Engineer: The target is a DUF6957 domain-containing protein from Pseudomonadota, possibly just one domain of it: MDLTRLAKLFGGQGTPIDGCSLSAKEAALSAQEKYAPRPYCLVSDWTILDLEVNSDELMALHTRGLEPVLVYAPCVVLDSRGRYQPGDWVRTSFQIGFESSGFFLTKNTVYVLLGRGNRQWITIDDLDALVGQ

The starting design is a 72-residue minibinder: SPPLRLNPAQAKIARKDVAVLKKFLRRIKKQGVDAGIDYDDDPGDRLANRVWDLLIAAHAKLVKKYEAALAQ

Structure prediction before any mutation:
């Protein structure tokens, strides 16, 4: 992985994808109605990160009910538990579920991916090689 | 490792990319590195934290490497 690829990764230059089309207020109500008492977090300008993992790593994640998918969002809109302030950035744990309406589920939180964002992939081995230099 | 050397065309691209990455790193510092992760003893959360730490460290290291090359 080189400098330009990393700059594009956090510059939001992945594949455009639509998330949740609801307003922030409607999204909060929907998340509460469908997933209470699980906390919810509304985010904008988000990126879905697909991790390229080997078969052993994938098996380890699946054994735990996880998919090798994470979300980065530079802009929290509202967190139901006040864990983050509006304008904070967030990084998630691994996906346990993802609804096509833009609801990204982790073990601890429902992240509502408001509006449009992007999707990118990254290889763990590339990150290890870069850091290990 | 041998020091990175950049020709003028590479240096022009690198300056632009470093600026993007430094903006990202400043945003992380302003908002806190761990603001977004639910902490507990869950192995899945620990694995995710390690991936995020690796990703952030990779950005910081690469920015430092290219800044040194641009200063030559």
């Amino acid at each position: 992985m080189d400098l330009t690829r990393l700059a594009k990764l956090f510059g939001g230059q992945g594949t455009p994808i639509d998330g949740c089309s609801l307003s922030a207020k409607e999204a909060a109500l929907s998340a509460q109605e469908k997933y209470a008492p699980r906390p919810y977090c509304l985010v904008s300008d988000w990126t879905i990160l697909d991790l390229e993992v080997n078969s052993d790593e994938l098996m380890a994640l699946h054994t735990r009910g996880l998919e090798p998918v994470l979300v980065y969002a530079p802009c929290v809109v509202l967190d139901s538990r006040g864990r983050y302030q509006p304008g904070d950035w967030v990084r998630t744990s691994f996906q346990i579920g993802f609804e096509s309406s833009g609801f990204f589920l982790t073990k601890n939180t429902v992240y509502v991916l408001l509006g449009r964002g992007n999707r990118q992939w990254i290889t763990i081995d590339d990150l290890d090689a870069l850091v290990g230099q | 490792s041998p020091p990175l050397r950049l020709n003028p065309a590479q240096a022009k691209i690198a300056r632009k990319d470093v600026a993007v990455l430094k903006k990202f790193l400043r945003r992380i510092k302003k908002q806190g590195v761990d603001a977004g992760i639910d902490y507990d003893d869950d192995p899945g959360d620990r694995l995710a934290n390690r991936v995020w730490d690796l990703l952030i460290a990779a950005h910081a290291k690469l920015v430092k490497k290219y800044e040194a090359a641009l200063a030559q």

What does the site look like?

Analyst: The target offers a hydrophobic surface that includes L3, L6, F10, L127, L130 and V131 on its helices and Y72 on a strand. Its loops add W89, F94 and the basic R83, R91 and K107. The binder meets these with two helices and a connecting loop. All structures and outcomes here are computed, with each verdict resting on a predicted interface rather than an experiment.

Engineer: What does D40->L do in the binder's loop?

Analyst: It scores level with the start, which remains the running best. The aspartate only grazes target N108, and leucine finds no lasting partner, so little is lost or gained.

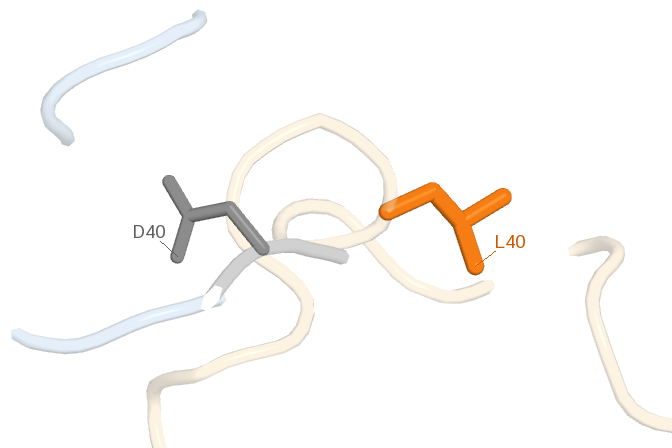
D40->L, with the old binder laid onto the new pose, the old side chain gray and the new one orange; target residues, blue in close-ups, are too distant to draw here. Only one of the repeated predictions is pictured each time, with dashes for its possible hydrogen bonds; only those that persist from model to model count as bonds in the text.

Engineer: And H59->S, in the second helix?

Analyst: That mutant scores far above the start and becomes the running best. Histidine lies against target L6 and F10, which serine hardly reaches. Meanwhile, binder V20 gains contact with target F10 and binder R27 hydrogen-bonds to target Y72, though binder L21 leaves target A7. A bulky polar ring probably fits this hydrophobic spot poorly, and removing it may let the first helix settle.

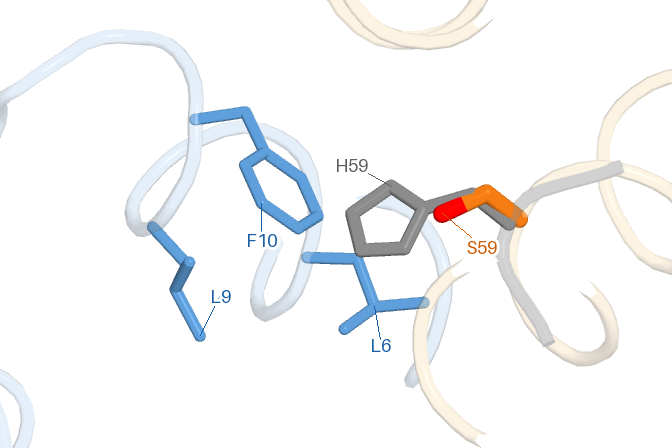
H59->S beside target L6, L9 and F10.

Engineer: With S59 carried forward, what about V33->P + I37->V + Y39->R in the loop?

Analyst: It ties with the running best and is not adopted. Position 33 trades a faint contact with target Y84 for one with R91, valine at 37 rests on target R91 as isoleucine does, and neither residue at 39 engages the target steadily.

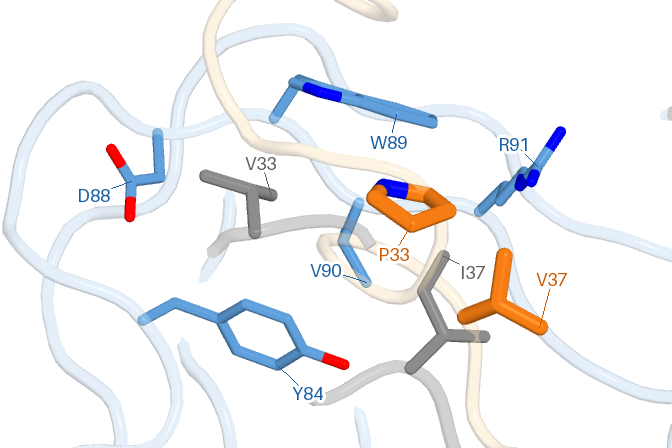
I37->V and V33->P with target Y84, W89 and R91.

Engineer: How does V20->I + V33->D + P43->D fare?

Analyst: It scores about the same, so the running best stands. Isoleucine in the first helix keeps valine's contacts with target A7 and F10. The backbone of binder D33 hydrogen-bonds to target R91, and binder D43, early in the second helix, adds a salt bridge to target R64. The contacts do not explain why these additions bring no net gain.

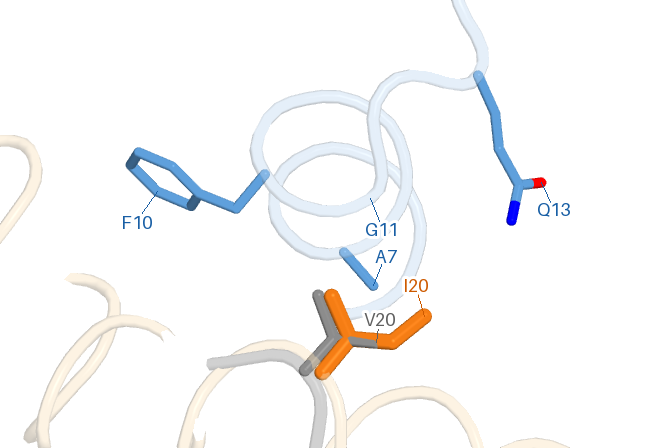
V20->I near target A7, F10, G11 and Q13.

Engineer: What about Q31->N + V33->D + A35->K, where the first helix runs into the loop?

Analyst: The result is level with the running best, and nothing is kept. Asparagine picks up a contact with target W89, but the new aspartate and lysine merely brush target R91 and Y84, respectively, perhaps too lightly for their charges to matter.

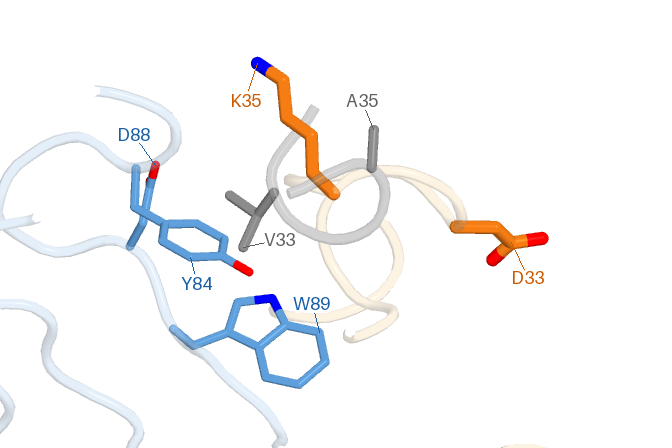
A35->K and V33->D with target Y84, D88 and W89.

Engineer: And D17->V + V33->H + I37->W?

Analyst: This scores far below the running best. In the first helix, valine cannot make the aspartate's hydrogen bond to target T4, and nearby binder V18 and L21 lose target L3. Tryptophan at 37 lies against target R83 instead of R91, while histidine at 33 stays marginal. Either the loosened helix or the bulky loop residue could be responsible.

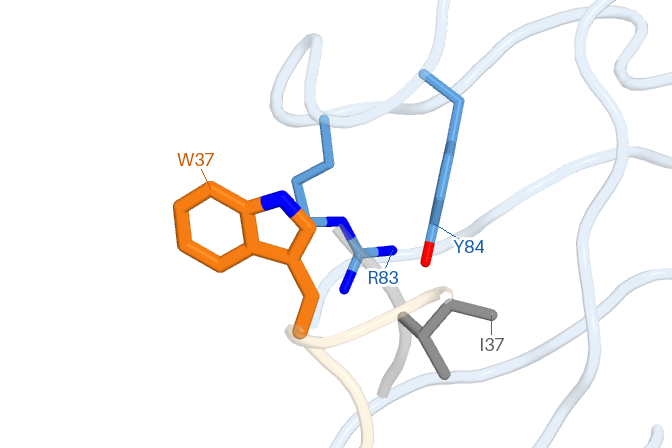
I37->W near target R83 and Y84, with the old binder laid onto the new pose.

Engineer: What does I37->V do alone?

Analyst: It scores on a par with the running best, so isoleucine stays. Valine preserves the contact with target R91 and adds a backbone hydrogen bond to target Y84. Either branched side chain seems adequate against the arginine.

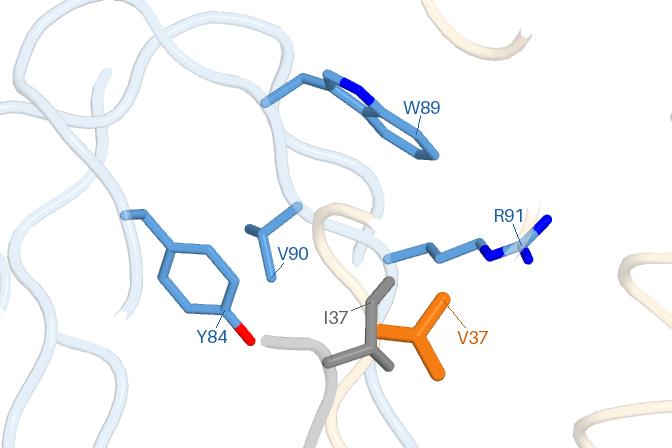
I37->V among target Y84, W89, V90 and R91.

Engineer: How about R27->H + P43->I + N49->D, spanning both helices?

Analyst: It scores above the running best and replaces it. Histidine at 27 gives up arginine's hydrogen bond to target Y72 for one to the backbone of target P74, still resting against P74 and W89. Isoleucine at 43 meets target R64, as proline does. Position 49, previously without a steady partner, now forms a salt bridge with target R91, and binder Q31 engages target D88 and W89. An acid suits this basic region, but no mutant separates the three mutations, so none gets individual credit.

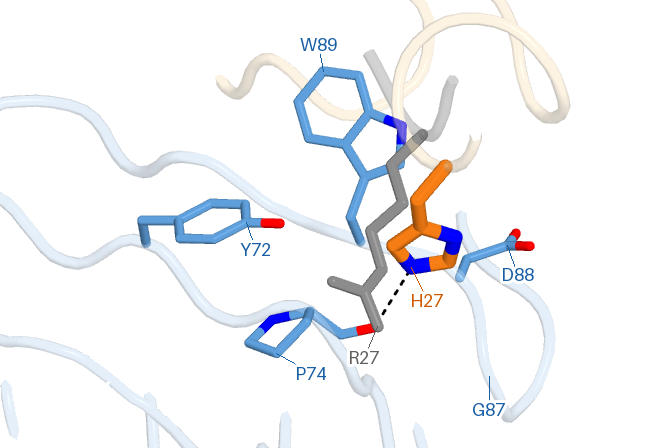
R27->H with target Y72, P74 and W89.

Engineer: Building on those three and S59, what does G32->N + I37->R + L47->G give?

Analyst: A mutant that scores below the running best. Binder L47, in the second helix, nestles among target E57, L61, F94 and I124, whereas glycine retains only a trace of contact with F94. Arginine at 37 loses target W89 and R91, possibly through charge repulsion, and asparagine at 32 has no stable contact. Lost hydrophobic packing is a plausible cause.

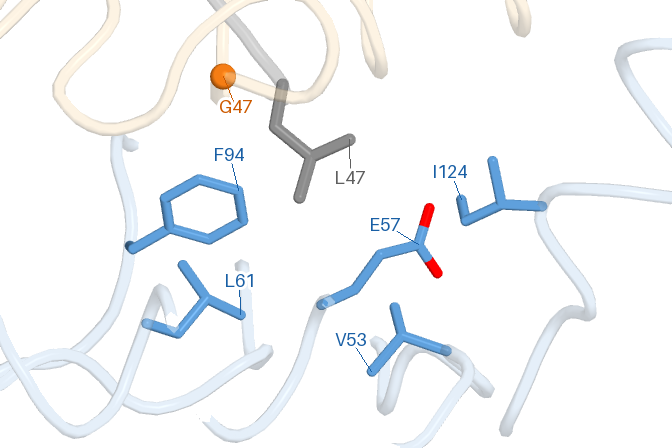
L47->G facing target E57, L61, F94 and I124.

Engineer: What happens with D38->I + G44->M + W52->D?

Analyst: It falls far below the running best, and the binder cannot be placed reliably, so only the old contacts offer clues. In the loop, binder D38 forms a salt bridge with target R83 and hydrogen bonds with T109 and Y111, which an isoleucine side chain cannot do. In the second helix, binder W52 sits against target Y72, W89 and R91, and G44 lies near target L61, L66 and F94, where methionine might crowd.

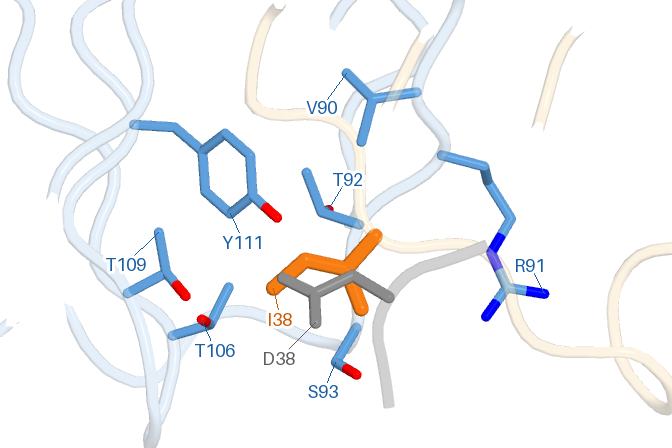
D38->I, with the mutant laid onto the earlier design's pose, near target R91, T109 and Y111.

Engineer: And the single mutation A58->H, farther along the second helix?

Analyst: It scores below the running best. Alanine fits against target L130. Histidine instead reaches target M1 and L6, hydrogen-bonding to the M1 backbone, and the binder shifts. Its V20 loses target F10 and its H27 loses packing against target P74, suggesting that the larger ring gains local contacts at the expense of the overall fit.

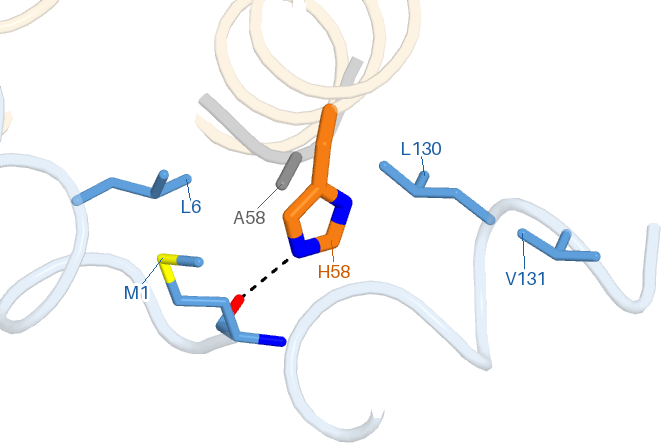
A58->H with target M1, L6, L130 and V131.

Engineer: What does W52->D do by itself?

Analyst: That lands below the running best. Aspartate hydrogen-bonds to target Y72 and pairs with the charge of R91, but the tryptophan's packing against target Y72 and W89 is gone, and binder F24 also loses Y72. Polar bonds apparently cannot replace the broad aromatic surface. The drop is smaller than with D38->I + G44->M included, so one or both of those likely add harm.

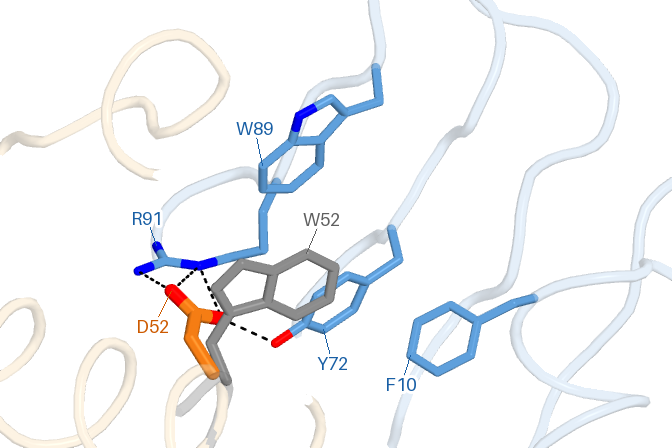
W52->D beside target F10, Y72, W89 and R91.

Engineer: How does I37->K + D41->L + D45->L compare?

Analyst: It scores below the running best, with a shifted pose. Binder D41, in the loop, forms salt bridges with target R64 and K107, which leucine loses. Lysine at 37 gives up target W89 and R91, while binder D45 has only a glancing contact with target S93 to lose. Removing acids and adding a base probably suits this positive surface poorly.

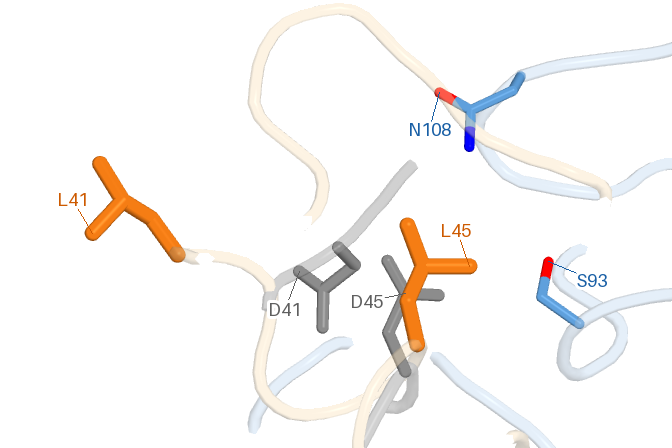
D41->L and D45->L near target S93 and N108, with the old binder laid onto the new pose.

Engineer: What about L62->I, late in the second helix?

Analyst: The mutant comes in below the running best. Both isomers contact target D2, L3, L6 and L130, so the local partners do not explain it. Elsewhere, binder D17 and L21 lose packing against target T4 and L3, respectively. Branching closer to the backbone may disturb how the helices sit together.

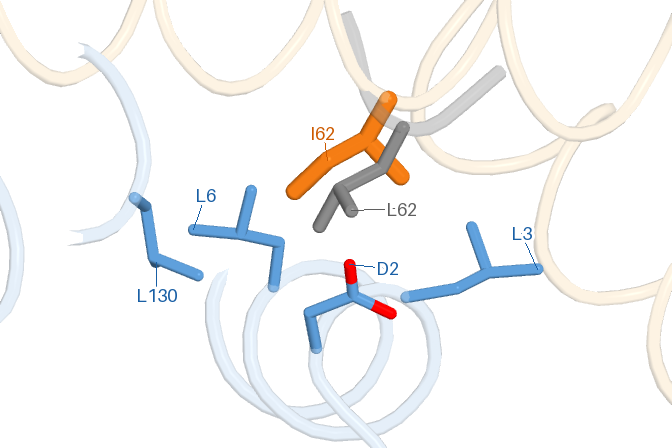
L62->I among target D2, L3, L6 and L130.

Engineer: And Q31->N + V33->D + G44->A?

Analyst: It scores below the running best. The shorter asparagine still touches target D88 and W89 but lacks glutamine's hydrogen bonds to W89. Binder D33 gains a backbone hydrogen bond to target R91, while binder D38 loses its bonds to R91 and Y111. Alanine at 44 makes as little contact as glycine. The first two mutations also appear in an earlier tie, when binder Q31 has no steady contact to lose, so their cost may depend on context, or the alanine may contribute.

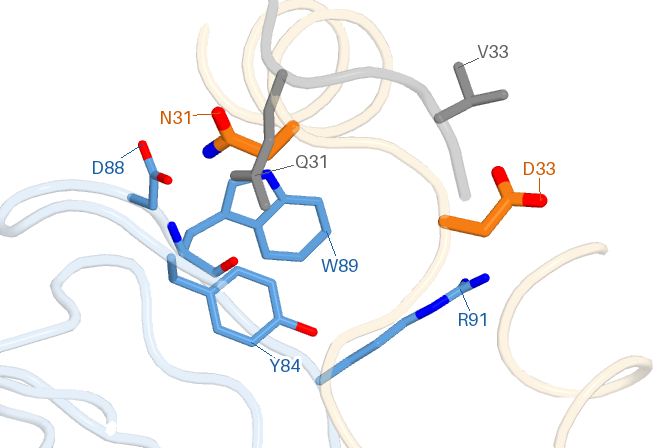
Q31->N and V33->D with target Y84, D88, W89 and R91.

Engineer: What comes of D38->H + A48->F + A57->F?

Analyst: It scores far below the running best and yields no trustworthy arrangement of the complex. Histidine removes the loop carboxylate that pairs with target R83. Binder A48 and A57, in the second helix, lie against target F94 and V131, respectively, where phenylalanines may not fit. Any of the three could be at fault.

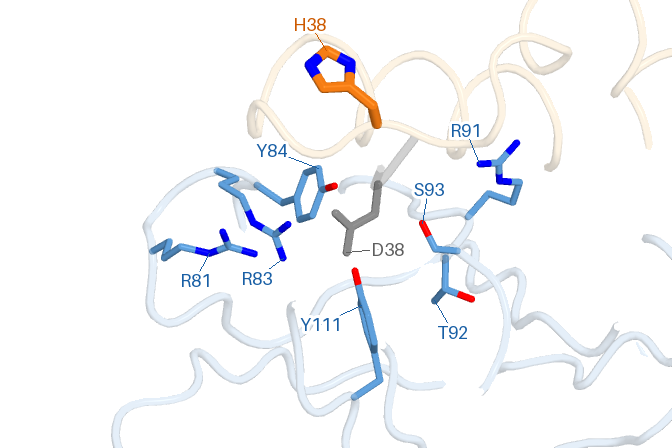
D38->H, with the mutant laid onto the earlier design's pose, near target R83, R91 and Y111.

Engineer: How about G32->N + W52->E + K61->M?

Analyst: This one sits far below the running best. Glutamate at 52 bonds to target Y72 and R91 but loses W89. Methionine at 61, in the second helix, touches target L130 but forfeits lysine's hydrogen bonds to the backbone of target L130, V131 and Q133. Asparagine at 32 gains contacts with target Y84 and R91. The W52->D result suggests that losing tryptophan accounts for part of the drop.

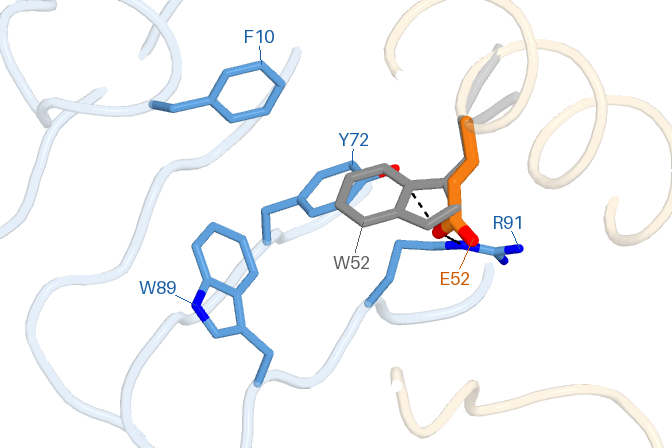
W52->E with target F10, Y72, W89 and R91.

Engineer: Which design is best overall?

Analyst: The one carrying R27->H + P43->I + N49->D + H59->S, which scores far above the start and has a confidently predicted interface: SPPLRLNPAQAKIARKDVAVLKKFLRHIKKQGVDAGIDYDDDIGDRLADRVWDLLIAASAKLVKKYEAALAQ

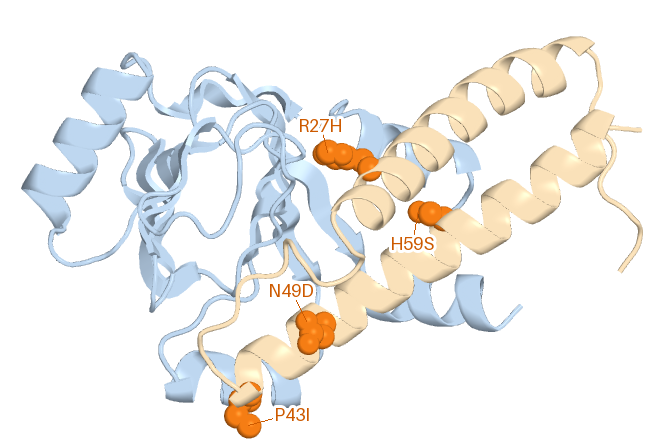
The final complex, with the target pale blue, the binder pale orange and the side chains that differ from the start as orange spheres.

Engineer: So what does this target want from a binder?

Analyst: The predictions favor two helices with well-fitted hydrophobic faces. Binder V20, L21, F24, L55 and L62 cover the patch around target L3, L6 and F10, binder L47 lies against target L61 and F94, and binder W52 supplies a large aromatic beside target Y72 and W89. Small residues are preferred at binder positions 58 and 59, where alanine and serine, respectively, score above histidine.

They also favor acids facing the target's basic residues, with binder D38 at target R83, binder D41 at target R64 and K107, and binder D49 at target R91. Binder D17, H27, Q31 and K61 add hydrogen bonds, and position 37 takes isoleucine or valine. Support for the polar positions and L47 comes from combined mutations, so their individual importance is less certain.

The changes to avoid in the binder are an acid at 52, histidine at 58 or 59, isoleucine at 62 and, more tentatively, stripping the acids at 38 and 41 or placing a large aromatic or a base at 37. A new hydrogen bond or salt bridge is not enough in these predictions when it costs the surrounding fit.